# Reading an antibody interface on a Streptomyces sensor kinase

A tryptophan sits among charged side chains on a strand of the target, a putative two-component sensor histidine kinase from Streptomyces. The binder, an antibody Fv, reaches this residue with both chains. Nothing here is measured: every structure and outcome is a computed prediction.

The target sequence is: MSASAPNVILRGGPTELADPHTRHVDDTESTLKLLIGNAYEHFEPTGQFVEHHGQHLRVFEWIRRTYVAE

The starting design is: VH: EVQLVQSGAEVKKPGESLKISCKGSGYTNTFLRIGWVRQMPGKGLEWMGDIYLNDSDKTYSEKFKVQVTISADKSISTAYLQWSSLKASDTAMYYCARTIRPSSTPDEDNFDYWGQGTLVTVSS VL: DIVMTQTPLSLSVTPGQPASISCRSSQSVVNSDGDSLLHWYLQKPGQSPQLLIYKASNRASGVPDRFSGSGSGTDFTLKISRVEAEDVGVYYCSQTLQAPITFGQGTKVEIK

Here is the predicted structure of the unmutated complex.
Amino acid sequence: MSASAPNVILRGGPTELADPHTRHVDDTESTLKLLIGNAYEHFEPTGQFVEHHGQHLRVFEWIRRTYVAE
Amino acid sequence: EVQLVQSGAEVKKPGESLKISCKGSGYTNTFLRIGWVRQMPGKGLEWMGDIYLNDSDKTYSEKFKVQVTISADKSISTAYLQWSSLKASDTAMYYCARTIRPSSTPDEDNFDYWGQGTLVTVSS
Amino acid sequence: DIVMTQTPLSLSVTPGQPASISCRSSQSVVNSDGDSLLHWYLQKPGQSPQLLIYKASNRASGVPDRFSGSGSGTDFTLKISRVEAEDVGVYYCSQTLQAPITFGQGTKVEIK
Repeated sequence: MSASAPNVILRGGPTELADPHTRHVDDTESTLKLLIGNAYEHFEPTGQFVEHHGQHLRVFEWIRRTYVAE
Repeated sequence: EVQLVQSGAEVKKPGESLKISCKGSGYTNTFLRIGWVRQMPGKGLEWMGDIYLNDSDKTYSEKFKVQVTISADKSISTAYLQWSSLKASDTAMYYCARTIRPSSTPDEDNFDYWGQGTLVTVSS
Repeated sequence: DIVMTQTPLSLSVTPGQPASISCRSSQSVVNSDGDSLLHWYLQKPGQSPQLLIYKASNRASGVPDRFSGSGSGTDFTLKISRVEAEDVGVYYCSQTLQAPITFGQGTKVEIK
């Protein structure tokens, strides 16, 4: 089974994320939360798109983190 | 141009419910996150929580998590702050705001916007 | 929670003189890019807060150049090179690195 092609690119966030970090999401207008270590890294869509290796990707920006233990 | 317009001042009695609103206008994209900030009389600013309008993703300050409900209606670009049972200690000015993003890229749209405030007075 | 501590809490300034406000965070507010997610607001009497400085040192649009911000990590300073009557109000620092977003206690600036 092939994975869906990337449709977003993540900007910012912890260095554990590769740069550039691309992925597929089901809704390019919804927030994205990634658990990295003991924190959720929160990303929000922007109105910007970029071309990356022939793909048209919506830019998501890191906005803040929250910790798992709250 | 983006504006945040809040509902009018409220005078209530303890135990009553209340829902105040914050309507965004003038924006053309889908990434509007609206926060609520309380300012008690003569006091500083307290972040209560925020909501992303498109998916209703929300974060609460723990202090306020059980005291208020934050909600949104994306079809009218509106966020809400709601109490089921007001207390006299809820008397305050309540601001909605779009706070600055941590973007490292120059962006003429990286503006901070605050509503005009909604004064809520709760007294017997 | 990241606690933001401002000093002084009150400041009375002769017009035309400089003013300086300190903000200290209980832990680093630096994100992975090296940006300090520390912002300064002014709340003039009877008004909503307005952004003055974002990410420690960047003036918001329309903010006069007599306002400047400096610092990194946990120690930050807002300076007004020459205080004017329109600068009266309460100044707040705020961090946005993590939720909950937190504010300093505020520094009231008055003209004497």

Numbering runs sequentially along each chain, with no antibody scheme, and the tryptophan is target W62. Each candidate is made from the incumbent, the best design so far, and compared with it.

## 1. Light-chain S32V

In CDR-L1, S32 hydrogen-bonds to the backbone of target G13. Would weaker binding be expected with valine here?

No, comparable binding is expected, and the incumbent stays. Valine rests against target G13 and P14, so nonpolar contact may make up for the lost hydrogen bond.

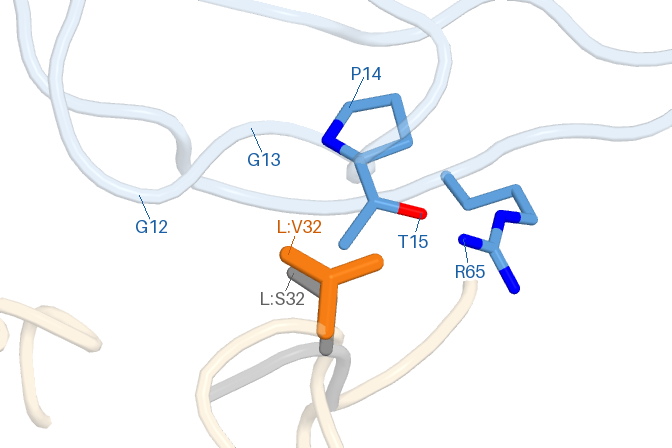
Light-chain S32V beside target G13 and P14, with the old side chain gray, the new one orange and target residues blue. Here and below, any dashes link polar atoms that lie close in one sampled model; the discussion ignores those that don't recur across predictions.

## 2. Heavy-chain N54S+S103D

N54 in CDR-H2 hydrogen-bonds to the backbone of target E29, and S103 in CDR-H3 to target E61. Would N54S+S103D make the binder better?

Probably not; it looks far worse and is dropped. No reliable binding arrangement emerges. The aspartate may repel target E61, but the effects of the two replacements cannot be separated.

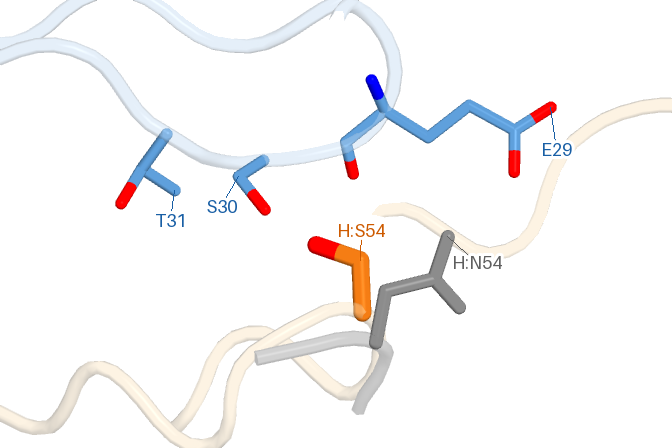
Heavy-chain N54S, overlaid on the incumbent's pose, near target E29, S30 and T31.

## 3. Heavy-chain R101D

R101 in CDR-H3 forms a salt bridge with target E61. What is the verdict on aspartate?

Strongly detrimental, by prediction, so arginine stays. The candidate cannot be placed on the target with confidence. Reversing the charge probably turns attraction to the glutamate into repulsion.

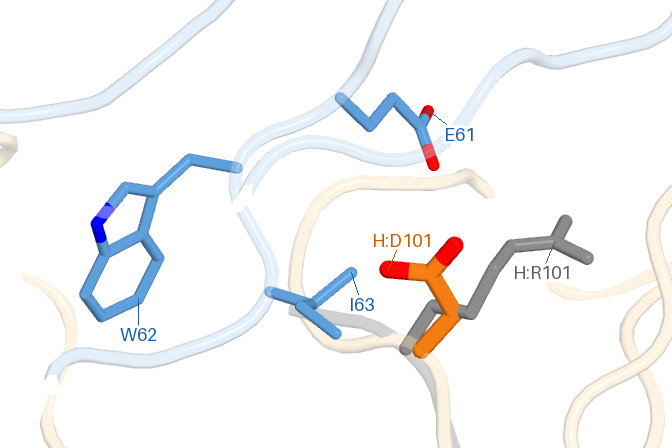
Heavy-chain R101D, overlaid on the incumbent's pose, near target E61, W62 and I63.

## 4. Heavy-chain F31S

F31 in CDR-H1 lies against target P45 and T46. What binding should we expect with serine?

Likely comparable to the incumbent's, and the replacement is not kept. Serine makes no lasting contact with the target, which suggests that the ring's packing is dispensable.

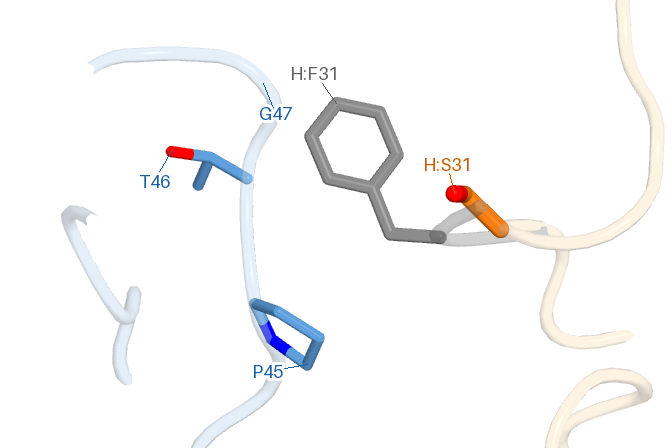
Heavy-chain F31S beside target P45, T46 and G47.

## 5. Heavy-chain F31I

The same phenylalanine, against target P45 and T46, now becomes isoleucine. Would weaker binding be expected?

Yes, far weaker binding is predicted, and F31 remains. There is no dependable pose to explain why. Since serine is tolerated, losing the ring is an unlikely cause; isoleucine, which branches close to the backbone, may fit this loop poorly.

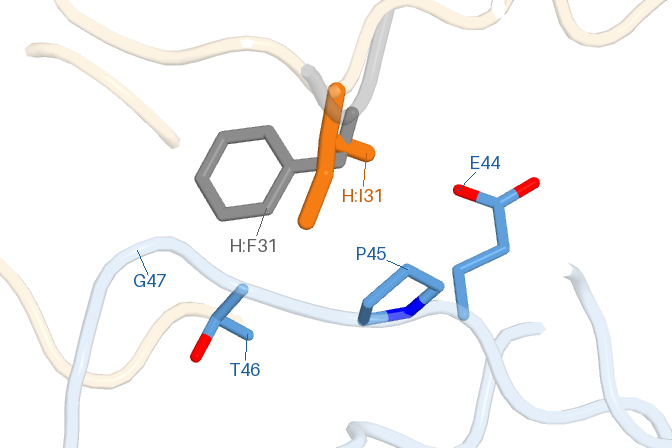
Heavy-chain F31I, overlaid on the incumbent's pose, near target E44 through G47.

## 6. Heavy-chain D50G+D57G

In CDR-H2, D50 forms a salt bridge with target R64, while D57 pairs with target K33 and touches target T31. Would two glycines make the binder better?

Probably not; it looks much worse, and both aspartates stay. The modelled complex is too uncertain to read. Removing both charge pairs is a plausible cause, though glycines may also loosen the loop, and neither replacement can be singled out here.

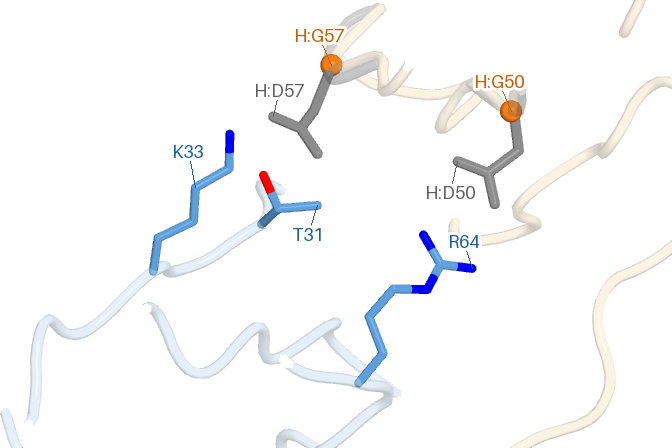
Heavy-chain D50G+D57G, overlaid on the incumbent's pose, near target T31, K33 and R64.

## 7. Heavy-chain Y52I

Y52 in CDR-H2 nestles against target T31, E44 and P45 and hydrogen-bonds to the backbone of target E29. What is the verdict on isoleucine?

Detrimental, according to the prediction, so the incumbent holds. Isoleucine still touches target T31 and E44 but loses the proline contact and the hydrogen bond. A flat aromatic ring probably covers this surface better than a shorter, branched side chain.

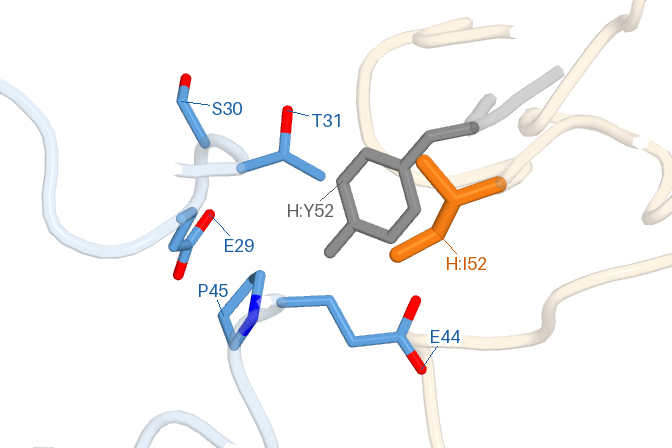
Heavy-chain Y52I among target E29, T31, E44 and P45.

## 8. Heavy-chain D55Y

D55 in CDR-H2 touches target S30 and T31, hydrogen-bonding to both the backbone and the side chain of that threonine. What binding should we expect with tyrosine?

Likely severely impaired, and the candidate is set aside. No trustworthy pose is found. A compact carboxylate can accept both hydrogen bonds, whereas tyrosine probably cannot reproduce that geometry and may crowd the target loop.

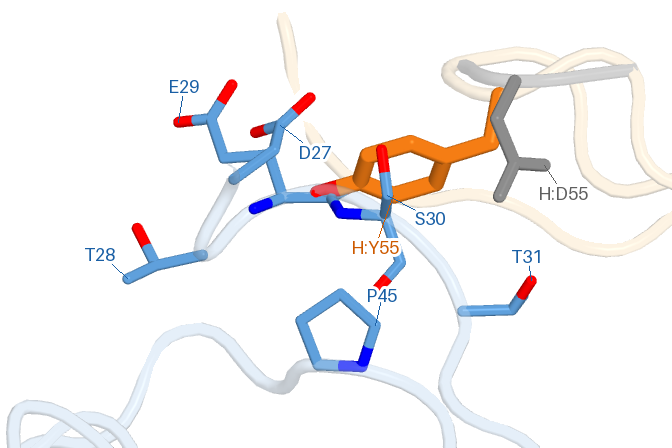
Heavy-chain D55Y, overlaid on the incumbent's pose, near target E29, S30 and T31.

## 9. Light-chain N31L

N31 in CDR-L1 leans on target W62. Would weaker binding be expected with leucine?

No; better binding is predicted, and this candidate becomes the incumbent. Leucine keeps the tryptophan contact and also reaches target G13 and P14, while heavy-chain Y52 picks up target S30. A nonpolar side chain probably suits the tryptophan and proline rings better than an amide, which is costly to take out of water.

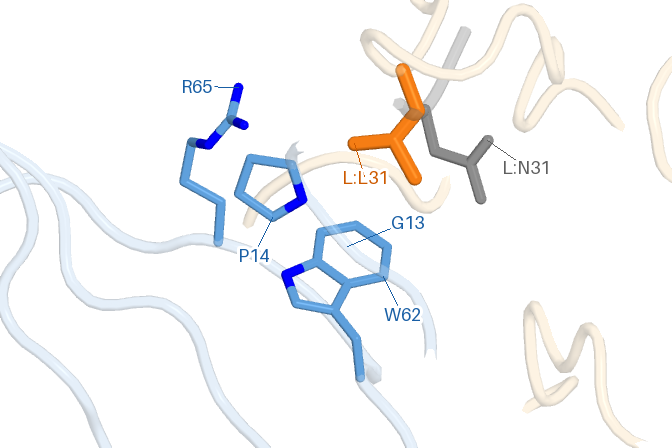
Light-chain N31L among target G13, P14, W62 and R65.

## 10. Light-chain Q98E

In the incumbent, Q98 of CDR-L3 touches target Y67. Would glutamate make the binder better?

Probably not; it looks about the same, so glutamine stays. Glutamate contacts target R65 as well as Y67, but no salt bridge appears. Merely lying near an opposite charge seems to add little here.

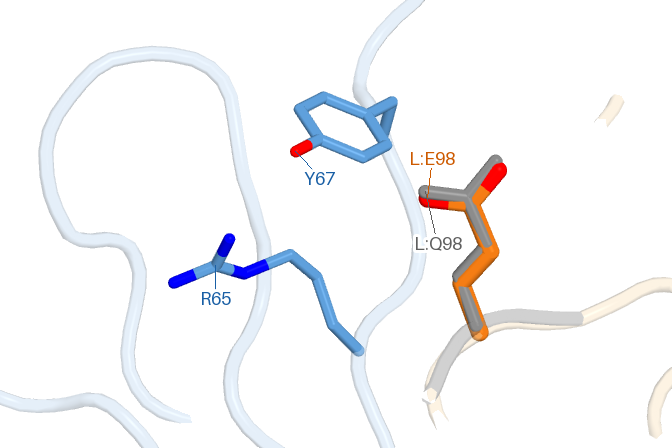
Light-chain Q98E beside target R65 and Y67.

## 11. Heavy-chain Y52F

Y52 now contacts target S30, T31, E44 and P45, and still hydrogen-bonds to the backbone of target E29. What is the verdict on phenylalanine, which lacks only the hydroxyl?

Beneficial, by prediction, and Y52F is carried forward. The ring keeps target T31, E44 and P45 while giving up target S30 and the hydrogen bond. Elsewhere, heavy-chain R101 gains contact with target E44 and I63, and heavy-chain S103 loses its bond to target E61.

Taken with Y52I, this suggests that the ring is the useful part. The hydroxyl's bond may not repay the cost of shedding water.

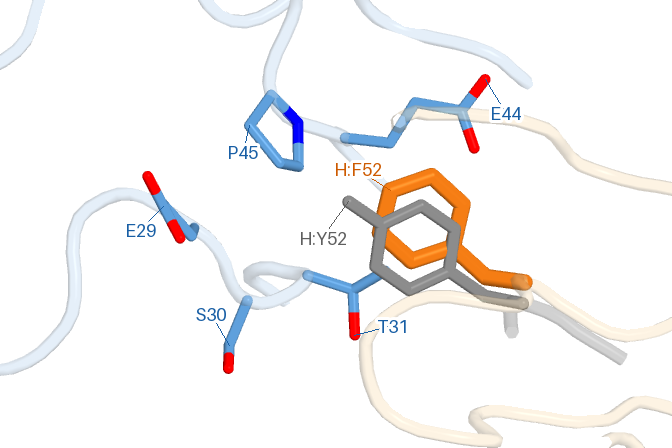
Heavy-chain Y52F among target E29, T31, E44 and P45.

## 12. Heavy-chain N54H + light-chain L97F

Heavy-chain N54 hydrogen-bonds to the backbone of target E29. Light-chain L97, in CDR-L3, touches target W62 and shares a backbone hydrogen bond with target R65. What binding should we expect with histidine and phenylalanine, respectively?

Likely improved, and both enter the incumbent. Histidine lies against target E29 and hydrogen-bonds to it. Phenylalanine preserves leucine's contacts and adds packing against target P14 and R65. Heavy-chain T59 also gains a hydrogen bond to target R64, and heavy-chain S103 regains target E61, though heavy-chain F52 lets go of target T31.

Fuller contact at either site could explain the gain, so neither replacement takes the credit alone.

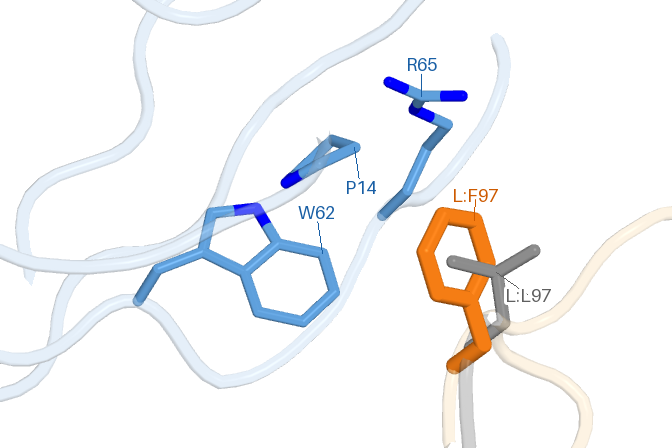
Light-chain L97F among target P14, W62 and R65.

## 13. Heavy-chain D57W

D57 still touches target T31 and forms a salt bridge with target K33. Would weaker binding be expected with tryptophan?

Yes, weaker binding is predicted, and aspartate is retained. Tryptophan touches both residues but cannot form the salt bridge. Bulk appears to be a poor substitute for a negative charge beside this lysine.

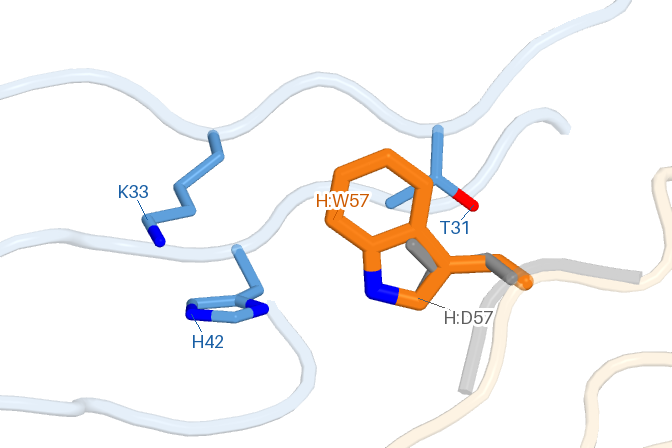
Heavy-chain D57W beside target T31, K33 and H42.

## 14. Heavy-chain D50Q

D50 pairs its charge with target R64. Would glutamine make the binder better?

Probably not; it looks far worse and is discarded. Glutamine only grazes the arginine, and the salt bridge between heavy-chain D57 and target K33 disappears too. This position seems to need the charge, consistent with the earlier glycine pair.

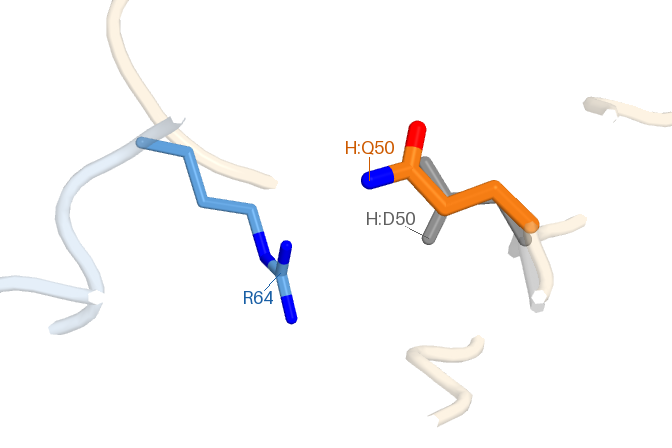
Heavy-chain D50Q beside target R64.

## 15. Heavy-chain R101K

R101 now forms salt bridges with target E44 and E61. What is the verdict on lysine?

Neutral, as predicted binding goes, so arginine stays. Lysine merely brushes target E44 and holds neither bridge, so the contacts do not explain this tolerance. Given R101D, a positive charge near the glutamates may matter more than exact pairing.

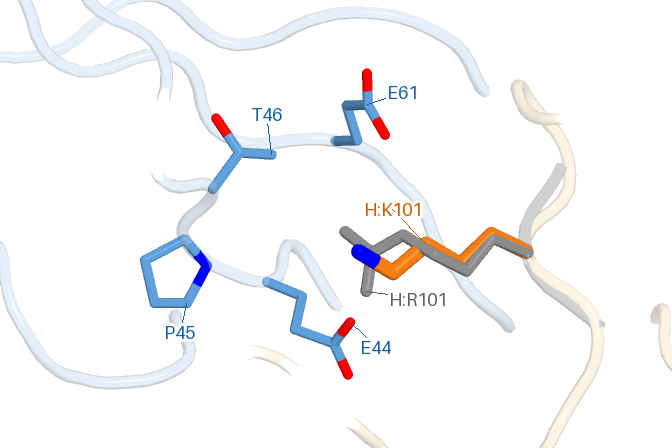
Heavy-chain R101K near target E44 and E61.

## What this target wants from a binder

The best design carries heavy-chain Y52F+N54H and light-chain N31L+L97F, and is predicted to bind far better than the starting design.

Its sequence is: VH: EVQLVQSGAEVKKPGESLKISCKGSGYTNTFLRIGWVRQMPGKGLEWMGDIFLHDSDKTYSEKFKVQVTISADKSISTAYLQWSSLKASDTAMYYCARTIRPSSTPDEDNFDYWGQGTLVTVSS VL: DIVMTQTPLSLSVTPGQPASISCRSSQSVVLSDGDSLLHWYLQKPGQSPQLLIYKASNRASGVPDRFSGSGSGTDFTLKISRVEAEDVGVYYCSQTFQAPITFGQGTKVEIK

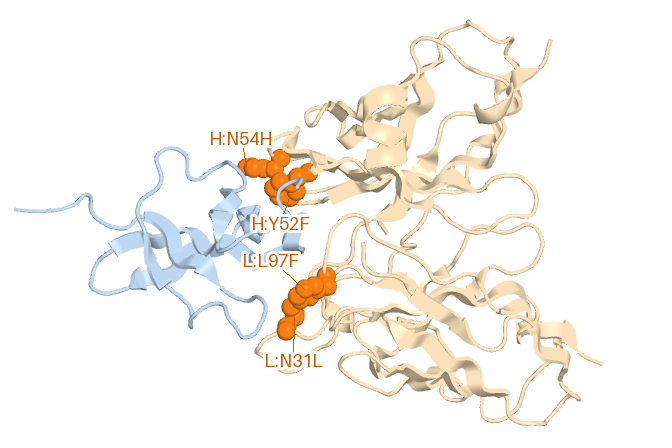
The final complex, with the target pale blue, the binder pale orange and the side chains that differ from the start as orange spheres.

Around target W62 and P14, the predictions favor nonpolar side chains, most clearly leucine at light-chain 31. Phenylalanine at light-chain 97 and histidine at heavy-chain 54, the latter facing target E29, are supported only as a pair. Against target E44 and P45, the predictions favor an aromatic ring at heavy-chain 52, preferably without the hydroxyl. Heavy-chain R33 and P102 and light-chain L37 and A99 also line the modelled interface, but are untested.

For the polar parts of the site, the predictions favor aspartates at heavy-chain 50, 55 and 57, facing target R64, T31 and K33 respectively, and arginine or lysine at heavy-chain 101, near target E44 and E61. Light-chain 32 and 98 tolerate the replacements tried without benefiting.

The predictions weigh against trading those aspartates for neutral or bulky residues, bringing a negative charge toward target E61, and placing isoleucine at heavy-chain 31 or 52.